User: How does a binder cover exposed hydrophobic side chains while also satisfying the charges and backbone groups around them? That is the problem at this site on a bacterial polymerase beta nucleotidyltransferase domain-containing protein.

Target: MRIELIDKIKKVLSENEHIIFAYLFGSFMKSEIYNDIDIAVYCNEPLENPFEVTSDLKMALSEATGLYPDFFDITLINYSLKSDRADSLLILYEIFNGFLLLDRNPHLRTSLIEKISLQLREIEGILKEVFA

Starting nanobody: QVKLEESGGGSVQTGGSLRLTCAASGRTLDNYAVGWFRQAPGKEREFVSGIDWDGSSTGYADSVKGRFTISRDNAKNTVDLQMNSLKPEDTAIYYCAAVDIAYGLSFSGSLAYWGQGTQVTVSS

A model of the two together, with the target as the first chain:
């Protein structure tokens, strides 16, 4: 059931050589009733055609699970990880607190998490200074 | 924040051409990836074409490759879809959508902005 669905998702993701790590996040993590499945992916660079990566994953997940392709919300996070904006950091924080589906480079992944954590603490510090 | 409006839809015969325009207001599309999607009656909405924030990467669904061309004009704050060699199967409501790349590339999430759609009808 839910475990079998996650196993099918993991299998599909593992078959895509471009994906370095992936997380399950969003409402699927928070509720037994959900209308979509949110999956964040980080891919190897350079990204030649990011739109095809997302589309291909939706189709592969649909074939493996029997769910419609648009039931899967695939978020490619390579660009957001390069941003220093506070709103991108909050979204990345939610993603990295999700469920790890695939990890081909644990050192890279943990280094990115540490970077995001430090950036969030810096913003918290600035807000305390401005509003104290 | 970003408000999107599609234009350029209409009726055309098989083999004809149309040019759709997605015009943005409220904010510039400088940091936005833009996609075109379409939905035919009784079918799911499907991806048609996409373009990244600087135009360096584009994508097309297999069904439209070689016939459709996506482009952007940051000075006009628009993204266009040139549709050539149109077929009856291209009949649908066409939507543009924009997502700030800092949030990740995802058009299905609540952070994507969507236009109201424009009808394209291709008759035989």
């Amino acid at each position: 059931m839910r475990i079998e669905l996650i196993d099918k998702i993991k299998k599909v993701l593992s078959e895509n050589e471009h994906i370095i790590f992936a997380y399950l996040f969003g409402s699927f993590m928070k509720s037994e009733i959900y209308n979509d499945i949110d999956i964040a992916v980080y891919c190897n660079e350079p990204l030649e055609n990011p739109f095809e990566v997302t589309s291909d994953l939706k189709m592969a997940l649909s074939e493996a699970t029997g769910l419609y392709p648009d039931f899967f919300d695939i978020t490619l996070i390579n660009y957001s990880l390069k941003s220093d904006r506070a709103d991108s950091l909050l979204i990345l924080y939610e993603i990295f607190n999700g469920f790890l589906l695939l990890d081909r480079n644990p050192h890279l992944r943990t280094s990115l998490i540490e970077k995001i954590s430090l950036q969030l603490r810096e913003i918290e510090g600035i807000l305390k200074e401005v509003f104290a | 924040q970003v408000k999107l409006e599609e234009s350029g839809g209409g009726s055309v015969q098989t083999g004809g051409s149309l040019r759709l325009t997605c015009a943005a207001s409220g904010r510039t599309l400088d940091n936005y990836a833009v996609g075109w999607f379409r939905q035919a009656p009784g079918k799911e909405r499907e991806f048609v074409s996409g373009i990244d924030w600087d135009g360096s990467s584009t994508g097309y669904a297999d069904s439209v490759k070689g016939r459709f061309t996506i482009s952007r004009d940051n000075a006009k704050n628009t993204v266009d879809l040139q549709m050539n060699s149109l077929k009856p199967e291209d009949t649908a409501i066409y939507y543009c959508a924009a997502v700030d790349i800092a949030y990740g590339l995802s058009f299905s999430g609540s952070l994507a902005y969507w236009g109201q759609g424009t009808q394209v009808t291709v008759s035989s």

Reply: Every structure and binding effect here is computed, not measured. Numbering runs sequentially along each chain, without an antibody scheme.

The binder's Phe47, Leu105 and Phe107 gather around the target's helical Phe51. Its CDR3 loop also hydrogen-bonds to a target strand at Asp73 and Leu76, and forms a salt bridge with target Arg85. Each trial modifies the baseline, meaning the best design so far.

User: What is Gly50Trp + Ile51Leu likely to do to binding?

Reply: Likely diminish it greatly, according to the predictions. Both CDR2 positions only graze the target's Phe51, and the variant has no reliable bound structure. Tryptophan may not fit where glycine sits, but neither substitution is tested alone. The starting design remains the baseline.

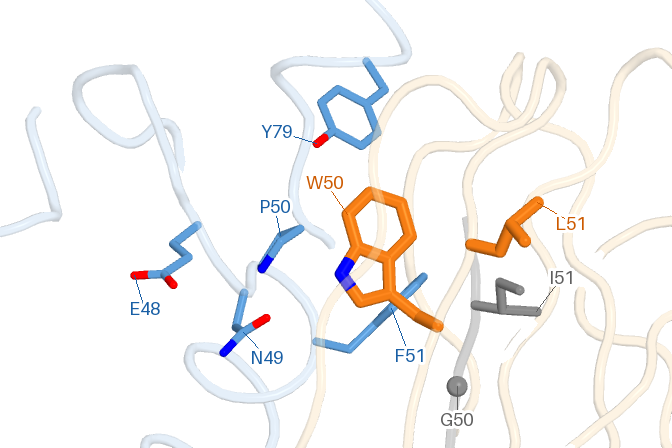
Gly50Trp + Ile51Leu near target Phe51 and Tyr79, with old side chains gray, new ones orange and target residues blue. Only one of the repeated predictions is pictured each time, with dashes for its possible hydrogen bonds; only those that persist from model to model count as bonds in the text.

User: Tell me what Tyr103Thr does to affinity.

Reply: Lowers it sharply, by prediction, so it is dropped. This CDR3 tyrosine hydrogen-bonds to target Asp87 and rests against Ile91. The variant cannot be placed confidently; in this version of the loop, threonine is probably too short to replace those contacts.

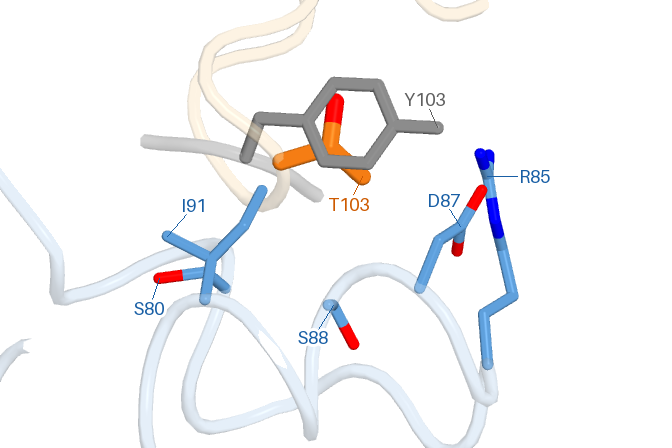
Tyr103Thr overlaid on the baseline pose, near target Asp87 and Ile91.

User: Does binding get worse or better with Ser57Tyr + Ile101Val?

Reply: Much worse, most likely, as modelled, and neither is kept. CDR2's Ser57 brushes target Leu47, Pro50 and Phe51, while CDR3's Ile101 skims target Tyr79 and Ser80. Such faint contacts do not explain the loss of a dependable pose.

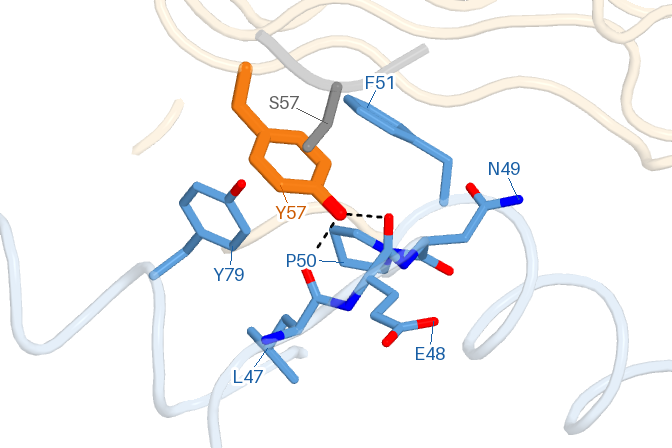
Ser57Tyr near target Leu47, Pro50 and Phe51.

User: Does Ser57Ala + Asp100Gly + Ser106Gly retain, exceed or fall short of baseline binding?

Reply: It is predicted to fall far short, with no settled pose, so the baseline stands. Asp100's salt bridge to target Arg85 and Ser106's hydrogen bond to target Asp73 need side chains that glycine lacks. Two more glycines may also loosen CDR3.

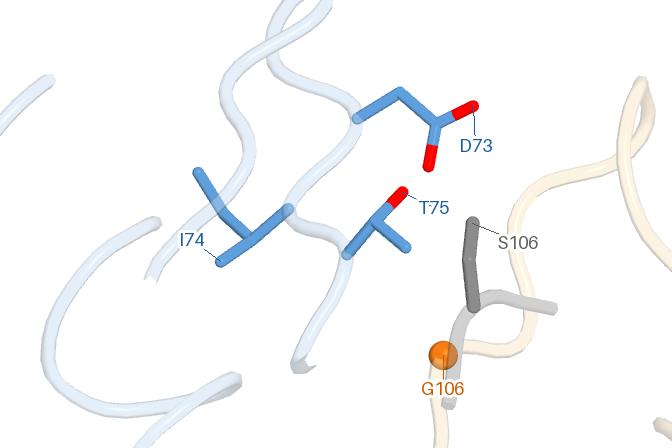
Ser106Gly overlaid on the baseline pose, near target Asp73 and Thr75.

User: What should Gly50Lys + Phe107Tyr + Gly109Gln do to binding?

Reply: They are expected to weaken it severely, so all three are discarded. In CDR3, Phe107 lies against target Phe51 and Gly109's backbone hydrogen-bonds to target Asp73. The new arrangement is uncertain, but added charge and bulk could disturb the nonpolar cluster.

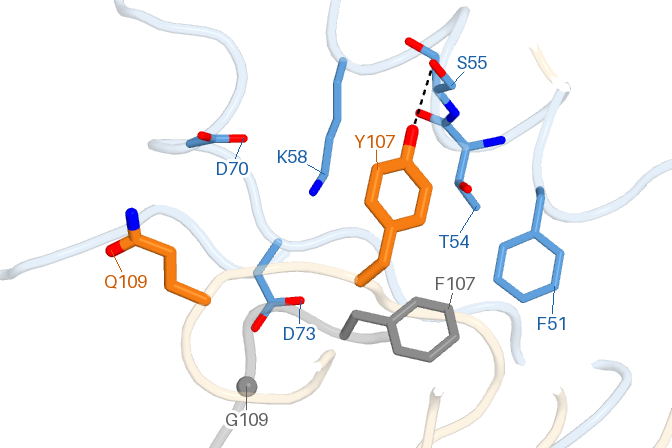
Phe107Tyr + Gly109Gln near target Phe51, Lys58 and Asp73.

User: Tell me how Gly50Lys + Asp100Asn + Leu105Thr affects affinity.

Reply: Predicted affinity plunges, leaving the baseline unchanged. Asparagine lacks the charge that pairs with target Arg85, and threonine offers less hydrocarbon than leucine to target Pro50, Phe51 and Leu76. With three substitutions and no trustworthy pose, the cause stays open.

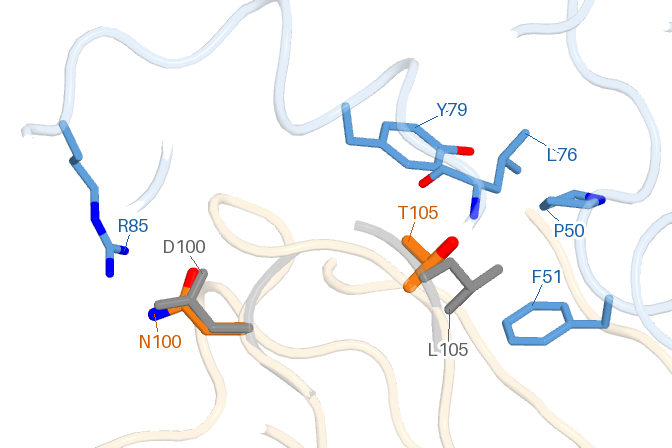
Leu105Thr + Asp100Asn overlaid on the baseline pose, near target Phe51, Leu76 and Arg85.

User: Is binding worse or better with Leu105Gln alone?

Reply: Far worse, the predictions suggest, so leucine stays. It nestles among target Pro50, Phe51 and Leu76 and shares a backbone hydrogen bond with Leu76. The variant finds no convincing placement, suggesting that a polar amide suits this hydrophobic patch poorly.

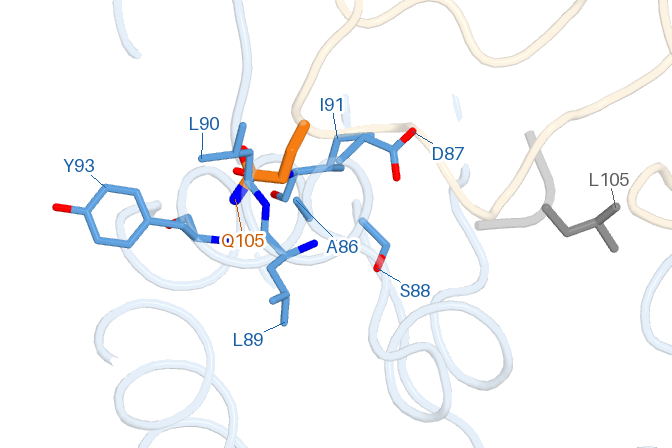
Leu105Gln overlaid on the baseline pose, with target Ala86 through Ile91 and Tyr93.

User: Determine whether Tyr103Val + Gly104Asp matches, exceeds or falls short of the baseline.

Reply: It falls short in modelled binding and is set aside. Valine cannot supply tyrosine's hydrogen bond to target Asp87, and aspartate adds charge where Gly104 lightly meets target Thr75, Leu76 and Ser80. Either could contribute, though the new contacts are unresolved.

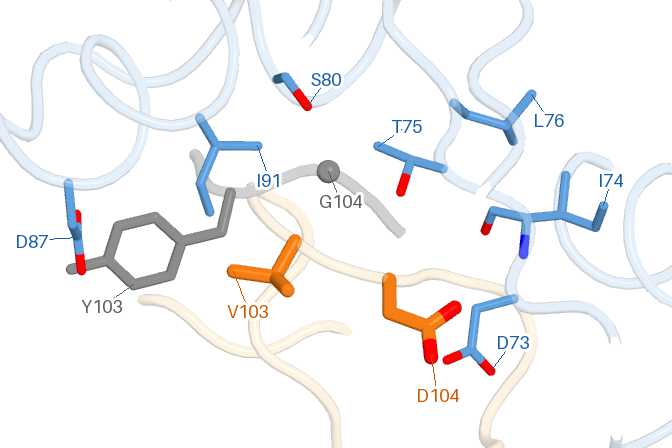
Tyr103Val + Gly104Asp near target Thr75, Leu76, Asp87 and Ile91.

User: What is the likely effect of Ala33Ile + Tyr103Lys?

Reply: Predicted binding drops steeply, so neither carries forward. CDR1's Ala33 just reaches target Phe51, where isoleucine might crowd. Lysine could in principle pair with target Asp87, but no credible pose supports that.

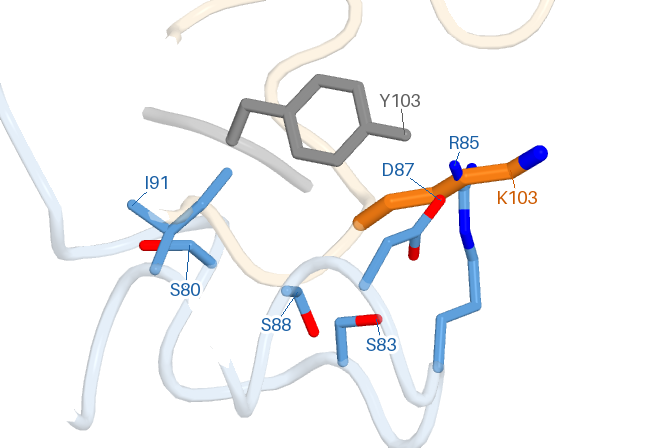
Tyr103Lys overlaid on the baseline pose, near target Arg85, Asp87 and Ile91.

User: Tell me what Ile101Val + Ser108Trp does to affinity.

Reply: Lowers it, as computed, and the baseline holds. CDR3's Ser108 hydrogen-bonds to target Lys58 and touches Asp73. The variant's placement is doubtful, but a bulky indole may suit that charged spot poorly. Valine's share is unknown.

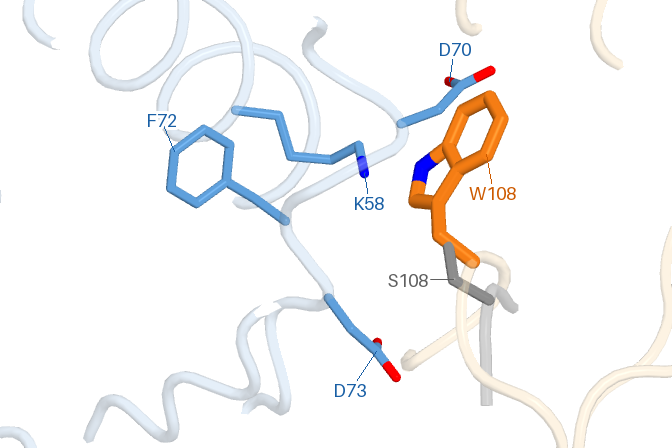
Ser108Trp near target Lys58, Asp70, Phe72 and Asp73.

User: Does Asp52Gln + Leu105Phe make binding worse or better?

Reply: Most likely worse, by prediction, so both are rejected. CDR2's Asp52 grazes target Phe51, which Leu105 helps cover. Phenylalanine keeps the hydrophobic character, yet no clear pose emerges. Shape may matter there, or the glutamine may be responsible.

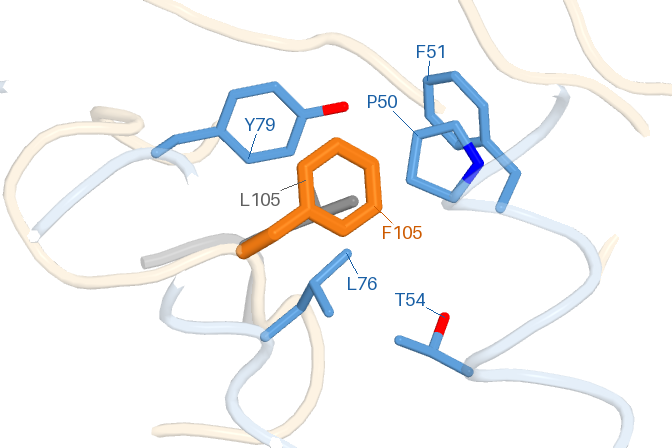
Leu105Phe near target Pro50, Phe51 and Leu76.

User: Does Tyr103Phe + Leu105Asn keep, surpass or fall below baseline binding?

Reply: It is expected to fall far below, and is not adopted. Phenylalanine lacks a hydroxyl for target Asp87, while asparagine brings polarity to the target's Phe51 patch. The pose is unreliable, but the result echoes Leu105Gln.

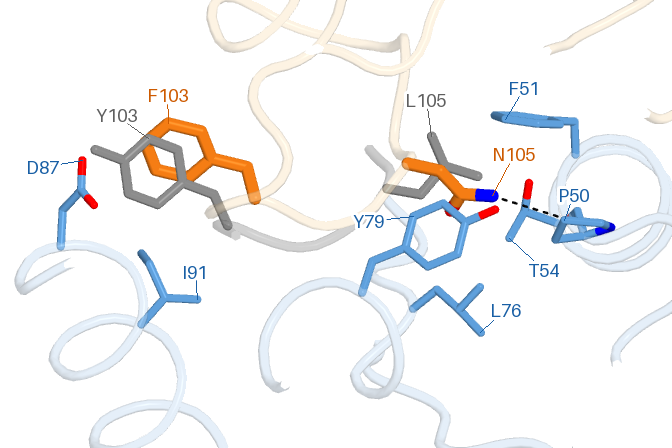
Leu105Asn + Tyr103Phe near target Phe51, Leu76, Asp87 and Ile91.

User: What is Ala33Gly + Ser108Gly likely to do?

Reply: It is predicted to diminish binding, so the starting design is still the baseline. The pair removes a methyl beside target Phe51 and the hydroxyl that bonds to target Lys58. Either loss might explain why the variant has no well-defined pose.

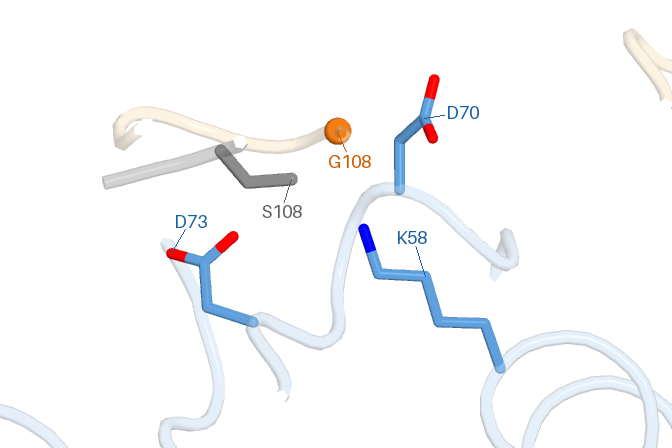
Ser108Gly near target Lys58, Asp70 and Asp73.

User: Tell me how Trp53Tyr + Ala102Pro changes affinity.

Reply: Raises it, by prediction, and this becomes the baseline. In CDR2, Tyr53 leans on target Tyr79 as tryptophan does. In CDR3, Pro102 keeps alanine's contact with target Arg85, adds Ser88 and makes a backbone hydrogen bond to Ser80.

Elsewhere, binder Asp52 settles against target Phe51 and Tyr79, and binder Ser57 against target Pro50. Binder Glu44 is no longer close to the target's like-charged Asp70, while binder Tyr103 loses its hold on target Asp87. Proline may stiffen the loop in a useful shape, though the two substitutions cannot be separated.

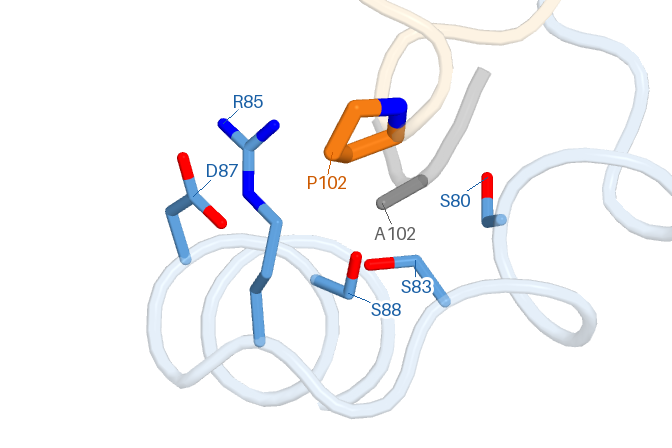
Ala102Pro near target Ser80, Arg85 and Ser88.

User: Does binding get worse or better with Leu111Tyr?

Reply: Most likely better, as modelled, so it joins the baseline. Neither residue at this CDR3 position touches the target consistently, so contacts do not explain the gain. An indirect effect on loop shape is possible.

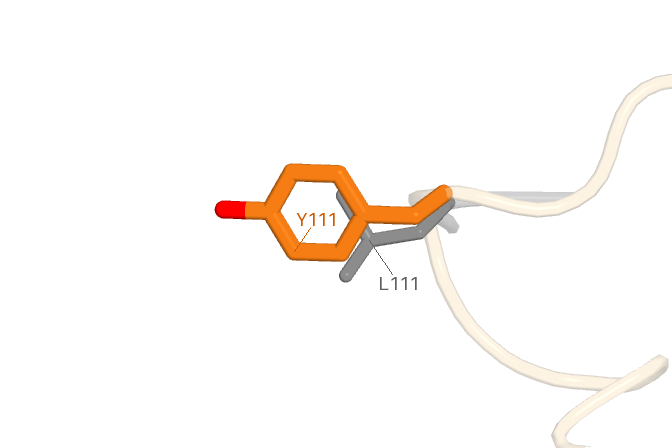
Leu111Tyr, with no target residue close enough to draw.

User: Determine whether Thr58Met + Gly59Tyr + Tyr103Gly retains, exceeds or falls short of baseline binding.

Reply: It exceeds it in the predictions, and all three are kept. In CDR2, Gly59 only skims target Phe51 and Glu52, whereas Tyr59 spreads across Glu48, Asn49, Pro50 and Phe51. Met58 loses threonine's faint contact with target Phe51. Gly103 gives up target Ile91 and merely brushes Thr75.

In the framework, Tyr60 gains a backbone hydrogen bond to target Asn49, Phe47 shifts from target Ser55 to Glu52, and Glu44 from target Tyr68 to Met59. Binder Lys65 loses its salt bridge to target Glu52. The new tyrosine plausibly outweighs the losses, but no trial isolates it.

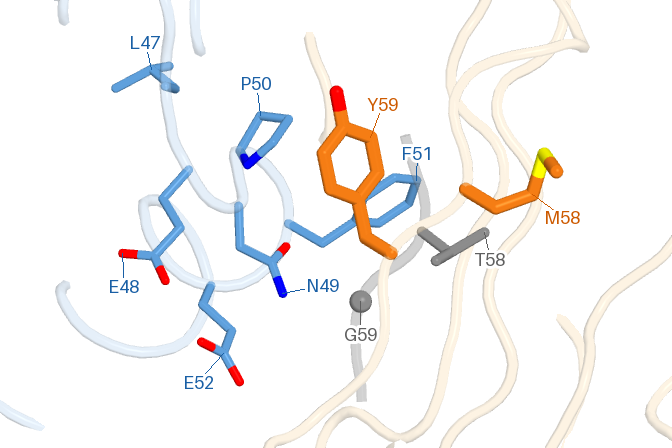
Gly59Tyr + Thr58Met near target Glu48, Asn49, Pro50 and Phe51.

User: Which design is best overall?

Reply: The one carrying Trp53Tyr + Thr58Met + Gly59Tyr + Ala102Pro + Tyr103Gly + Leu111Tyr. It has a confidently modelled interface and is predicted to bind far better than the start.

Final sequence: QVKLEESGGGSVQTGGSLRLTCAASGRTLDNYAVGWFRQAPGKEREFVSGIDYDGSSMYYADSVKGRFTISRDNAKNTVDLQMNSLKPEDTAIYYCAAVDIPGGLSFSGSYAYWGQGTQVTVSS

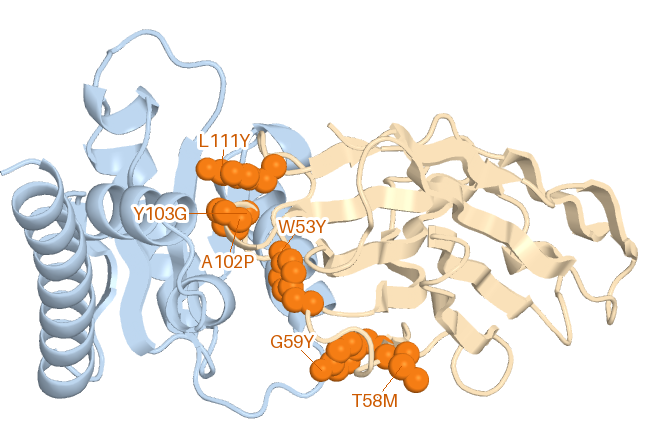
The final complex, with the target pale blue, the binder pale orange and side chains that differ from the start as orange spheres.

User: What does this target want from a binder?

Reply: The predictions favor a largely hydrophobic, aromatic cover over target Pro50, Phe51 and Tyr79, built from binder Phe47, Tyr53, Tyr59, Leu105 and Phe107, with Ala33 and Asp52 alongside. Around it, they favor matched polar groups: binder Asp100 with target Arg85, binder Arg45 with target Asp70, and the binder's small Ser108 with target Lys58. In CDR3, Pro102 rests against target Arg85, Asp87 and Ser88, while Gly104 bonds to the backbone of target Leu76.

They argue against replacing binder Leu105, especially with a polar residue. Enlarging binder Gly50 or replacing Asp100 or Ser108 also looks unfavorable, though that evidence comes only from combined substitutions. Binder position 103 appears to depend on context: threonine alone is costly at the start, yet glycine is accommodated alongside other substitutions once the hydrogen bond to target Asp87 is already gone.